Nanobody variants against a DUF4440 domain protein

The target was a DUF4440 domain-containing protein from Granulicella aggregans.

Target sequence: MATHAYDFQPSAAFIEPIRRSELSDHLLDLETMLFDPSVRRDINTVADLLTDDFREFGSSGRVYTKLDILAELSTEQPAMITLSDFTCDLVSPTVALVTYKSFATLDSRSGSQALRSSLWVLKPGDTRYGIGPREGTWQMQFHQGTRI

Starting nanobody, numbered sequentially along the chain: QVQLVESGGGLVQAGGSLRLSCAASGRTSIIILMGWFRQAPGKEREFVAAIRKRNGKTYYADSVKGRFTISRDNAKNTVYLQMNSLKPEDTAVYYCAANWGYIGAFVNAEYYDYWGQGTQVTVSS

Predicted complex (target, then binder):
Amino acid sequence: MATHAYDFQPSAAFIEPIRRSELSDHLLDLETMLFDPSVRRDINTVADLLTDDFREFGSSGRVYTKLDILAELSTEQPAMITLSDFTCDLVSPTVALVTYKSFATLDSRSGSQALRSSLWVLKPGDTRYGIGPREGTWQMQFHQGTRI
Amino acid sequence: QVQLVESGGGLVQAGGSLRLSCAASGRTSIIILMGWFRQAPGKEREFVAAIRKRNGKTYYADSVKGRFTISRDNAKNTVYLQMNSLKPEDTAVYYCAANWGYIGAFVNAEYYDYWGQGTQVTVSS
Repeated sequence: MATHAYDFQPSAAFIEPIRRSELSDHLLDLETMLFDPSVRRDINTVADLLTDDFREFGSSGRVYTKLDILAELSTEQPAMITLSDFTCDLVSPTVALVTYKSFATLDSRSGSQALRSSLWVLKPGDTRYGIGPREGTWQMQFHQGTRI
Repeated sequence: QVQLVESGGGLVQAGGSLRLSCAASGRTSIIILMGWFRQAPGKEREFVAAIRKRNGKTYYADSVKGRFTISRDNAKNTVYLQMNSLKPEDTAVYYCAANWGYIGAFVNAEYYDYWGQGTQVTVSS
């Protein structure tokens, strides 16, 4: 677990536990954004949601880095993707595992389902003007899809 | 690069109602949550209400629960704040805000990336 560079001891009012349902809603929002074609046309938004060491295991066995993902956005065909069976488990206070099923249609005649998993990590937030530690930004560190 | 434009503010007598609107334009695909803050003279900006774009879940400050209702029209990228049973202490500049990517921060103004110019609401006794 990485330690903060800041020397703050949050008070009890600042150490409210992350509510499981709120984190689950947030990570579902972020997963949904990453599948949204209009978001995927914005390389900076996609880059902000991925860690620098992001990896994806594709269904073919190819490993995709963050740079591979970003480079391929400009030429990908848009797909309509919906998500179901979303679960969110905190592995630690700063690491969440999500799993879900996706359904994707690449054109009017094709569709596929996949079981998906993602590992999300909390990047610590900024401290501004002496305000104590804040909730950070969640980024995806790992993704794998398995066709079914 | 989201622009937020509020409307609907004004002067109203205590017990009255107003409806605020906030229209979003630009890169609206990045919006996950939109909401309202308010700031009275000499006070810090405080959370009022918010609504999630994906599923319409709403959140309210305790001081406005039961009197204010937030709603959305995703096709127009617009949120509304229906303010009923207004009190003089509701007098403030009301700001529309959009949250980008932050969890739990919907009550903390520092984590909202986009802001409107504000609209004045004055509730007279």

All structures were modeled, and every statement about binding is a prediction from those models rather than a measurement.

1. Gly101Ser, in CDR3, left predicted binding about the same. The glycine backbone had hydrogen-bonded to target His26, which serine only grazed. The binder shifted, losing its hydrogen bond to target Thr45 but gaining contacts with target Ser38 and Ile131, perhaps an even trade. The starting design remained the baseline.

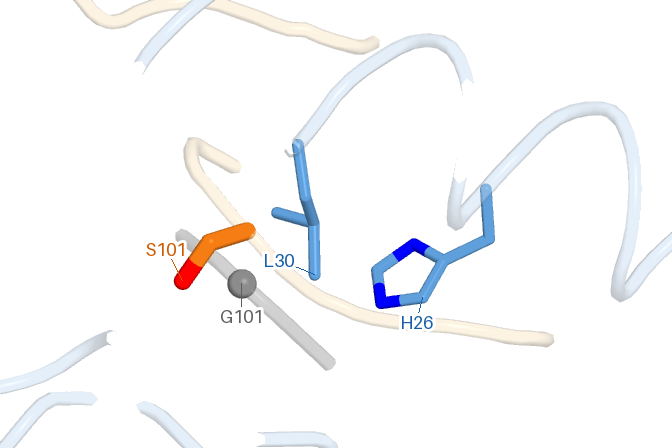
Gly101Ser near target His26 and Leu30, with the old side chain gray, the new one orange and target residues blue. These views use one predicted model apiece and draw its polar contacts as dashes; the text follows the consensus of the predictions, so the two can differ.

2. Lys57Pro, in CDR2, made predicted binding stronger and was kept. Lysine had formed a salt bridge with target Asp25, which proline hardly reached. However, the binder repositioned, and its Asn55 gained contact with target Leu28 and hydrogen bonds to Asp29 and Thr32. The benefit probably came from this reseating along the helix.

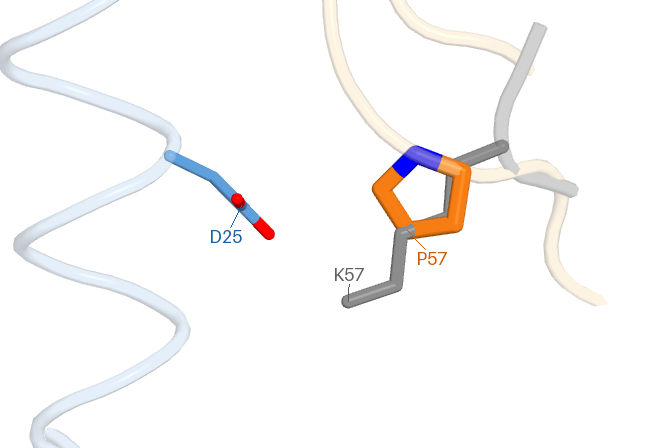
Lys57Pro beside target Asp25.

3. With Ser29Tyr, in CDR1, predicted binding was stronger, giving a new baseline. Serine had touched target Val39 and hydrogen-bonded to Asp42. Tyrosine did both while also lying against Ser38 and Asp42, apparently covering more surface without giving up a hydroxyl. As the binder adjusted, its Ile32 reached target Leu30 and its Trp100 reached target Leu49.

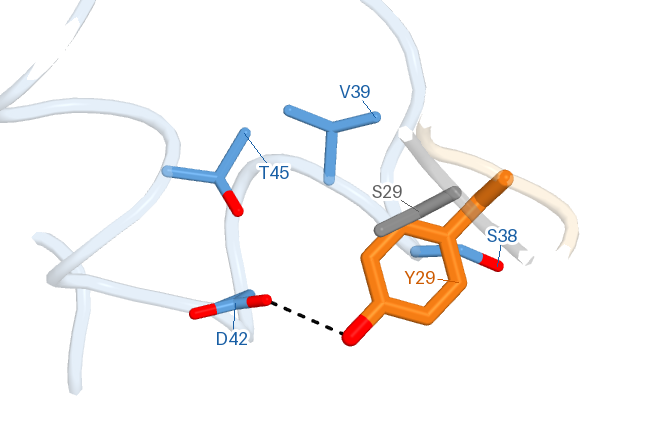
Ser29Tyr with target Ser38, Val39, Asp42 and Thr45.

4. Gly104Gln, in CDR3, gave much weaker predicted binding and was dropped. Glutamine pressed against target Ile18 and Glu135, which glycine had only skirted, while binder Tyr102 lost its hydrogen bond and packing with Glu135. The added side chain may have crowded out a more useful interaction.

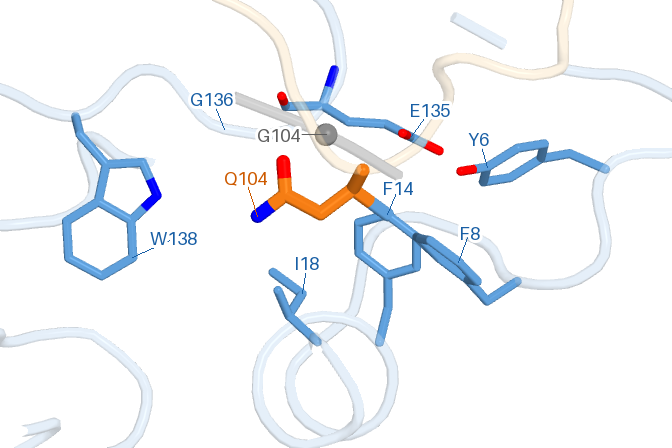
Gly104Gln among target Ile18, Glu135, Gly136 and Trp138.

5. Predicted binding was also much weaker with Trp100Glu, in CDR3, so tryptophan stayed. Its ring had rested on target Met33, Asp48 and Leu49. Glutamate instead formed a salt bridge with target Arg128, and the binder moved, separating its Ile103 from target Ile18 and breaking the bond from its Tyr102 to target Glu135. One ion pair seemed a poor substitute for broad, largely hydrophobic packing.

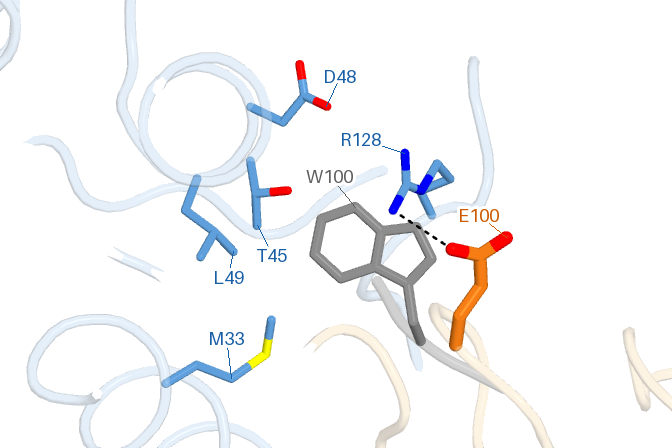
Trp100Glu with target Met33, Asp48, Leu49 and Arg128.

6. Tyr29Asp made predicted binding much weaker and was discarded. The variant could not be placed reliably on the target. Aspartate removed the ring that had covered target Ser38, Val39 and Asp42, and would put a negative charge near Asp42, so lost packing and repulsion were both plausible causes.

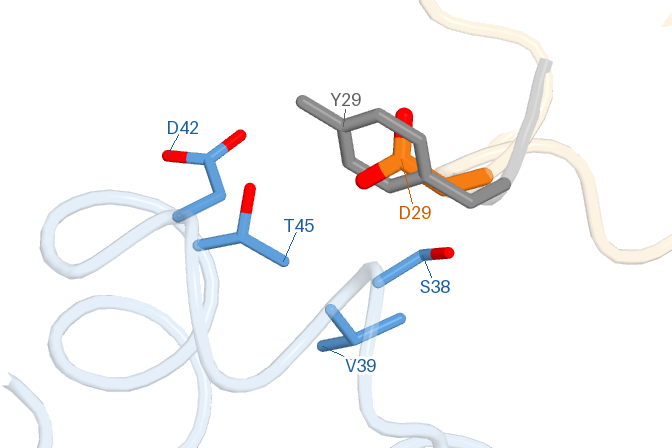
Tyr29Asp laid onto the earlier design's pose, near target Ser38, Val39 and Asp42.

7. Ile30His in CDR1, with Tyr102Thr and Tyr111Met in CDR3, gave weaker predicted binding, and the baseline stood. Position 30 stayed marginal to target Met33 and Thr45. Both tyrosines had hydrogen-bonded to target Glu135, and Tyr102 also to the backbone of target Arg128, whereas their replacements made only glancing contacts. New bonds to target Glu22 and Asp25 did not compensate. Loosening the hold on this target loop was a likely cause, though no edit was isolated.

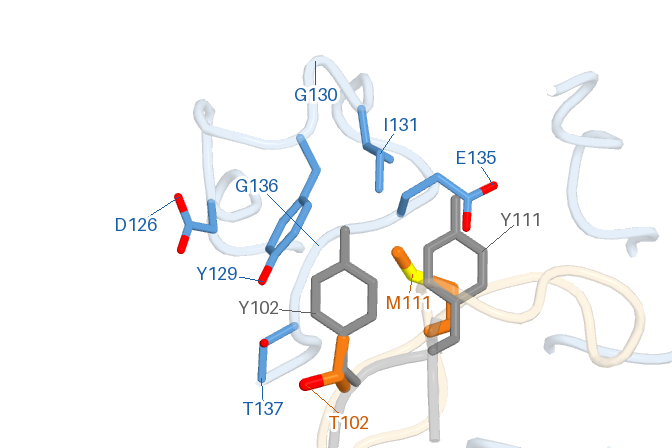
Tyr102Thr and Tyr111Met by the target loop containing Tyr129, Ile131, Glu135 and Gly136.

8. Arg27Val and Tyr29Arg in CDR1, together with Tyr102Arg, left predicted binding much weaker and were not kept. Arg27 had made a salt bridge with target Asp42 and a hydrogen bond to Thr45, and valine made no lasting contact. Binder Arg29 retained only target Val39, while binder Arg102 lost the hydrogen bonds to target Arg128 and Glu135. Any of these losses could have mattered.

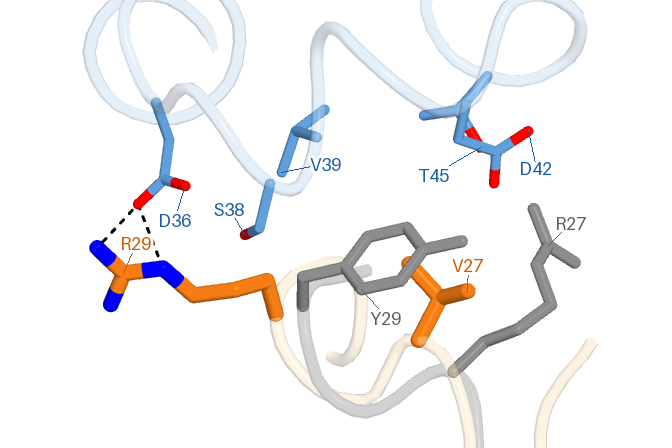
Tyr29Arg and Arg27Val near target Ser38, Val39, Asp42 and Thr45.

9. Combining Arg52Pro in CDR2 with Ile103Tyr and Tyr111Glu in CDR3 made predicted binding much weaker, leaving the baseline unchanged. No dependable complex emerged. Proline could not supply the salt bridge to target Asp29, tyrosine may have been too bulky for the space among target Ile18, Leu23 and His26, and glutamate might repel target Glu135. Their effects could not be separated.

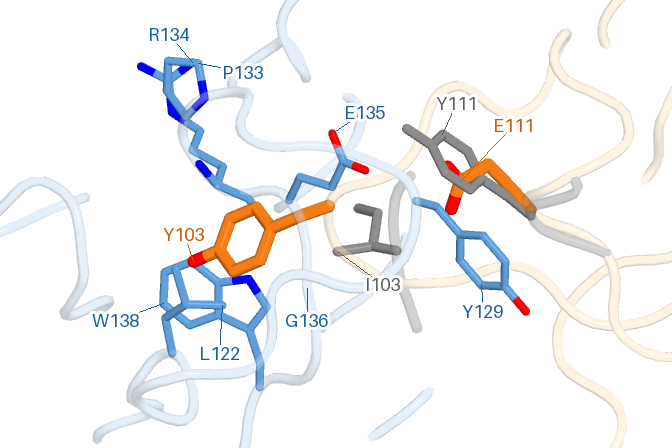
Ile103Tyr and Tyr111Glu laid onto the earlier design's pose, near target Tyr129, Glu135, Gly136 and Trp138.

10. Arg52Asn alone gave much weaker predicted binding and was rejected. The model again found no convincing placement. Arginine had lain against target Asp25 and His26 and paired with Asp29. Asparagine is shorter and neutral, suggesting that this acidic helix face needed the reach, the charge or both.

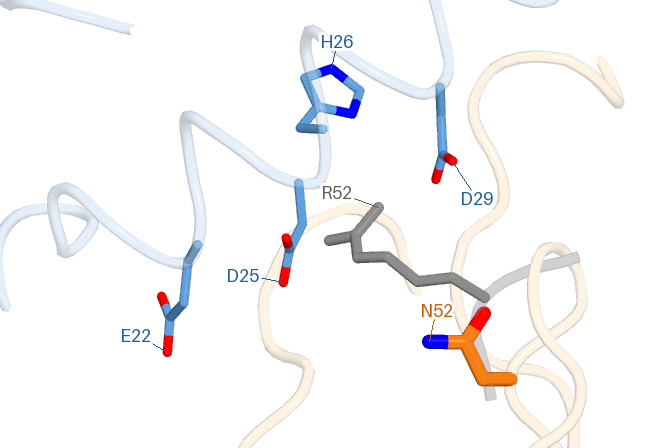
Arg52Asn with target Glu22, Asp25, His26 and Asp29.

11. For Tyr29Ser and Ile32Phe in CDR1, plus Tyr102Leu, predicted binding was much weaker, and none was retained. With the docking uncertain, the new contacts were unknown. The edits undid the earlier gain at position 29, enlarged a side chain seated against target Asp29, Leu30 and Met33, and removed the ring beside target Arg128 and Glu135. Serine had been tolerated originally, so it was probably not the sole cause.

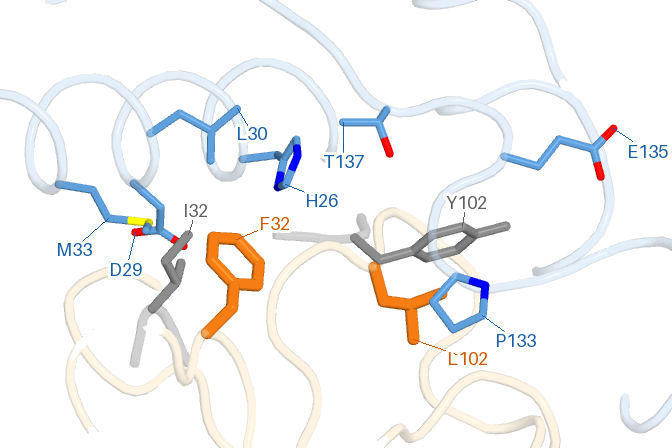
Tyr102Leu and Ile32Phe with target Asp29, Leu30, Met33 and Glu135.

12. Arg54Leu in CDR2, with Tyr102Ile and Gly104Arg, produced much weaker predicted binding and was set aside. This variant also lacked a trustworthy placement. Arg54 had touched target Thr32 and Met33 and formed a salt bridge with Asp36, which leucine could not make. Losing the ring at 102 and adding bulk at 104 echoed earlier setbacks, but blame could not be assigned.

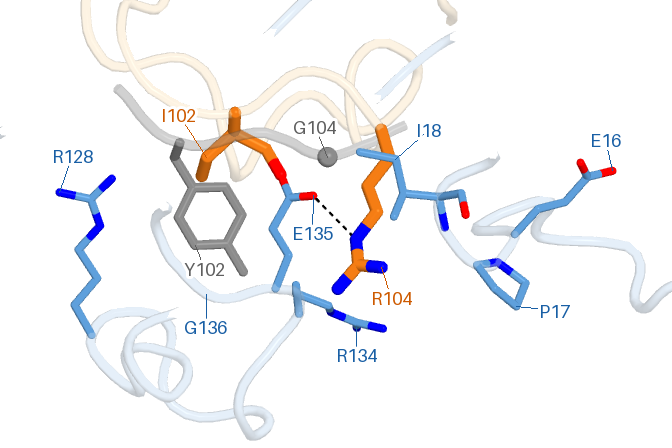
Tyr102Ile and Gly104Arg near target Ile18, Arg128, Glu135 and Gly136.

13. Pro57Asn, with Ala105Arg and Phe106Arg in CDR3, made predicted binding stronger, and this variant became the baseline. Alanine had been peripheral, but Arg105 hydrogen-bonded to the backbone of target Glu16 and formed a salt bridge with Glu135. Arg106 turned phenylalanine's packing against target Glu22 into another salt bridge. Asn57 only brushed target Asp25, while binder Arg54 moved from target Thr32 and Met33 to pair with that aspartate. Better charge matching was a reasonable explanation for the combined gain.

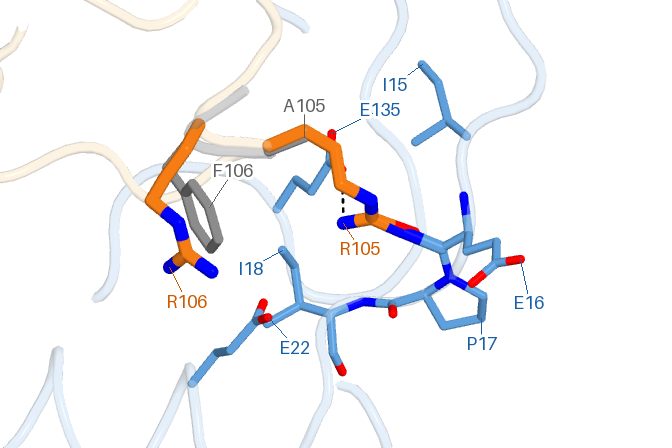
Ala105Arg and Phe106Arg with target Glu16, Ile18, Glu22 and Glu135.

14. Tyr102Phe, Tyr111His and Tyr112Trp, all in CDR3, gave stronger predicted binding and were carried forward together. Phe102 gave up the hydrogen bond to target Arg128 but kept the packing against Asp126, Arg128 and Gly136 and added Ile131. His111 exchanged a hydrogen bond to target Glu135 for one to the Tyr129 backbone, and also met Ile131. Trp112 just reached target Arg128, where tyrosine had made no persistent contact. Shared packing around Ile131 may have helped, and the hydroxyl at 102 appeared dispensable here.

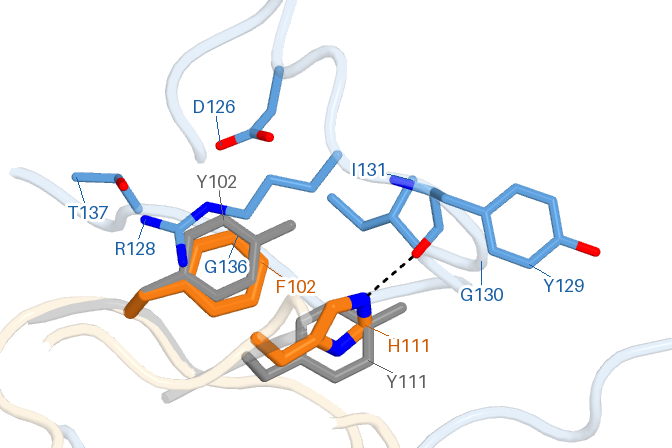
Tyr102Phe and Tyr111His with target Asp126, Arg128, Tyr129, Ile131 and Gly136.

15. Ile103Val made no appreciable difference to predicted binding, and the baseline kept isoleucine. Valine preserved contact with target Leu23 and His26 and the main-chain hydrogen bond with Gly136, while trading Ile18 and Glu135 for Trp138. The site seemed to accept either branched hydrophobic side chain.

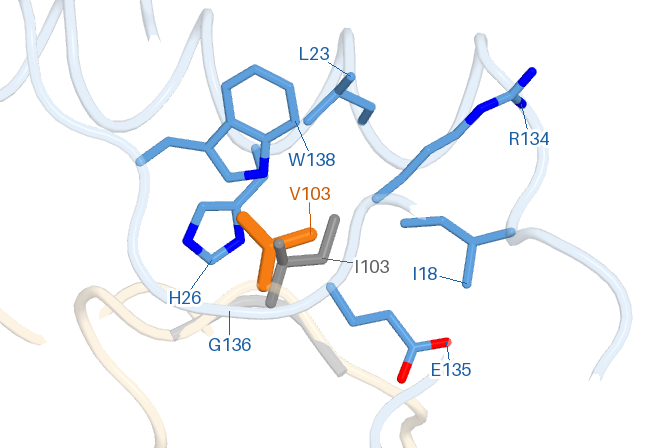
Ile103Val among target Ile18, Leu23, His26, Gly136 and Trp138.

16. With Ile30Thr in CDR1, Tyr59Phe in CDR2 and Glu110Ile in CDR3, predicted binding was much weaker, and the edits were discarded. All three positions had only fringe contacts, with target Met33 and Thr45, Glu22 and Asp25, and Arg128 and Tyr129, respectively. Their own small changes did not explain the drop. The binder shifted, however, and its Phe102 came away from target Asp126, Arg128 and Ile131, suggesting an indirect effect.

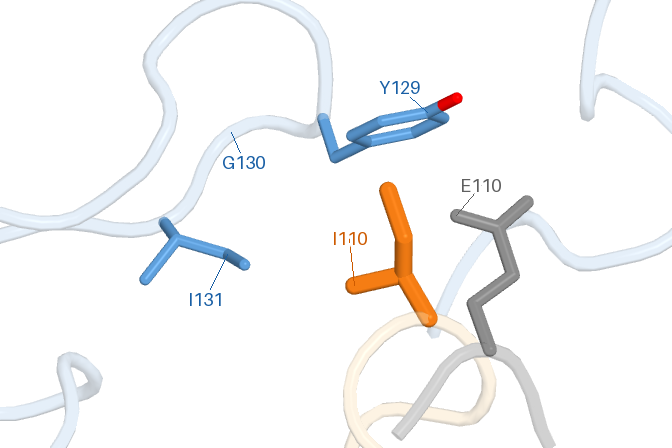
Glu110Ile near target Tyr129, Gly130 and Ile131.

The best design overall was variant 14, with a confidently modeled interface and much stronger predicted binding than the start. It carried Ser29Tyr, Lys57Asn, Tyr102Phe, Ala105Arg, Phe106Arg, Tyr111His and Tyr112Trp.

Final sequence: QVQLVESGGGLVQAGGSLRLSCAASGRTYIIILMGWFRQAPGKEREFVAAIRKRNGNTYYADSVKGRFTISRDNAKNTVYLQMNSLKPEDTAVYYCAANWGFIGRRVNAEHWDYWGQGTQVTVSS

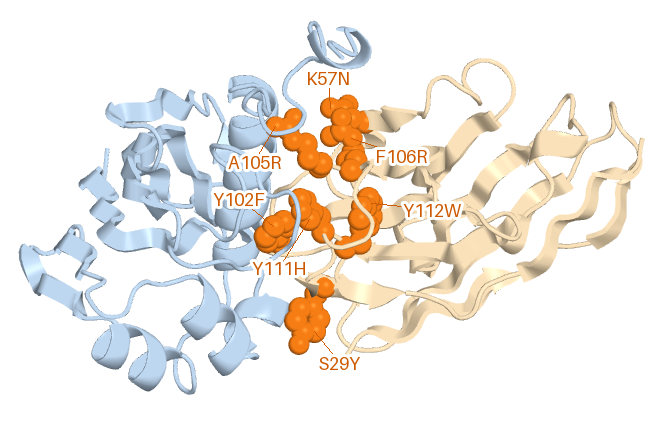
The whole final complex, with the target pale blue, the binder pale orange and side chains that differ from the start as orange spheres.

The predictions favored long, positively charged side chains facing the target's acidic residues. Binder Arg52 and Arg54 engaged the helix at target Asp25 and Asp29, while binder Arg27, Arg105 and Arg106 paired with target Asp42, Glu135 and Glu22, respectively. Only Arg52 was tested alone, and charge was not needed everywhere, since position 57 did better without lysine.

They also favored aromatic rings at three binder positions: tyrosine at 29 against target Ser38, Val39 and Asp42, tryptophan at 100 against target Met33 and Leu49, and phenylalanine or tyrosine at 102 along the target loop from Asp126 to Gly136. Histidine at binder position 111 suited that same loop, and isoleucine or valine at 103 fitted against target Leu23 and His26.

The models argued against acidic residues at binder positions 29 and 100, a short neutral residue at 52, and added bulk in place of Gly104. Every variant that removed the ring at 102 had weaker predicted binding, although each carried other edits too.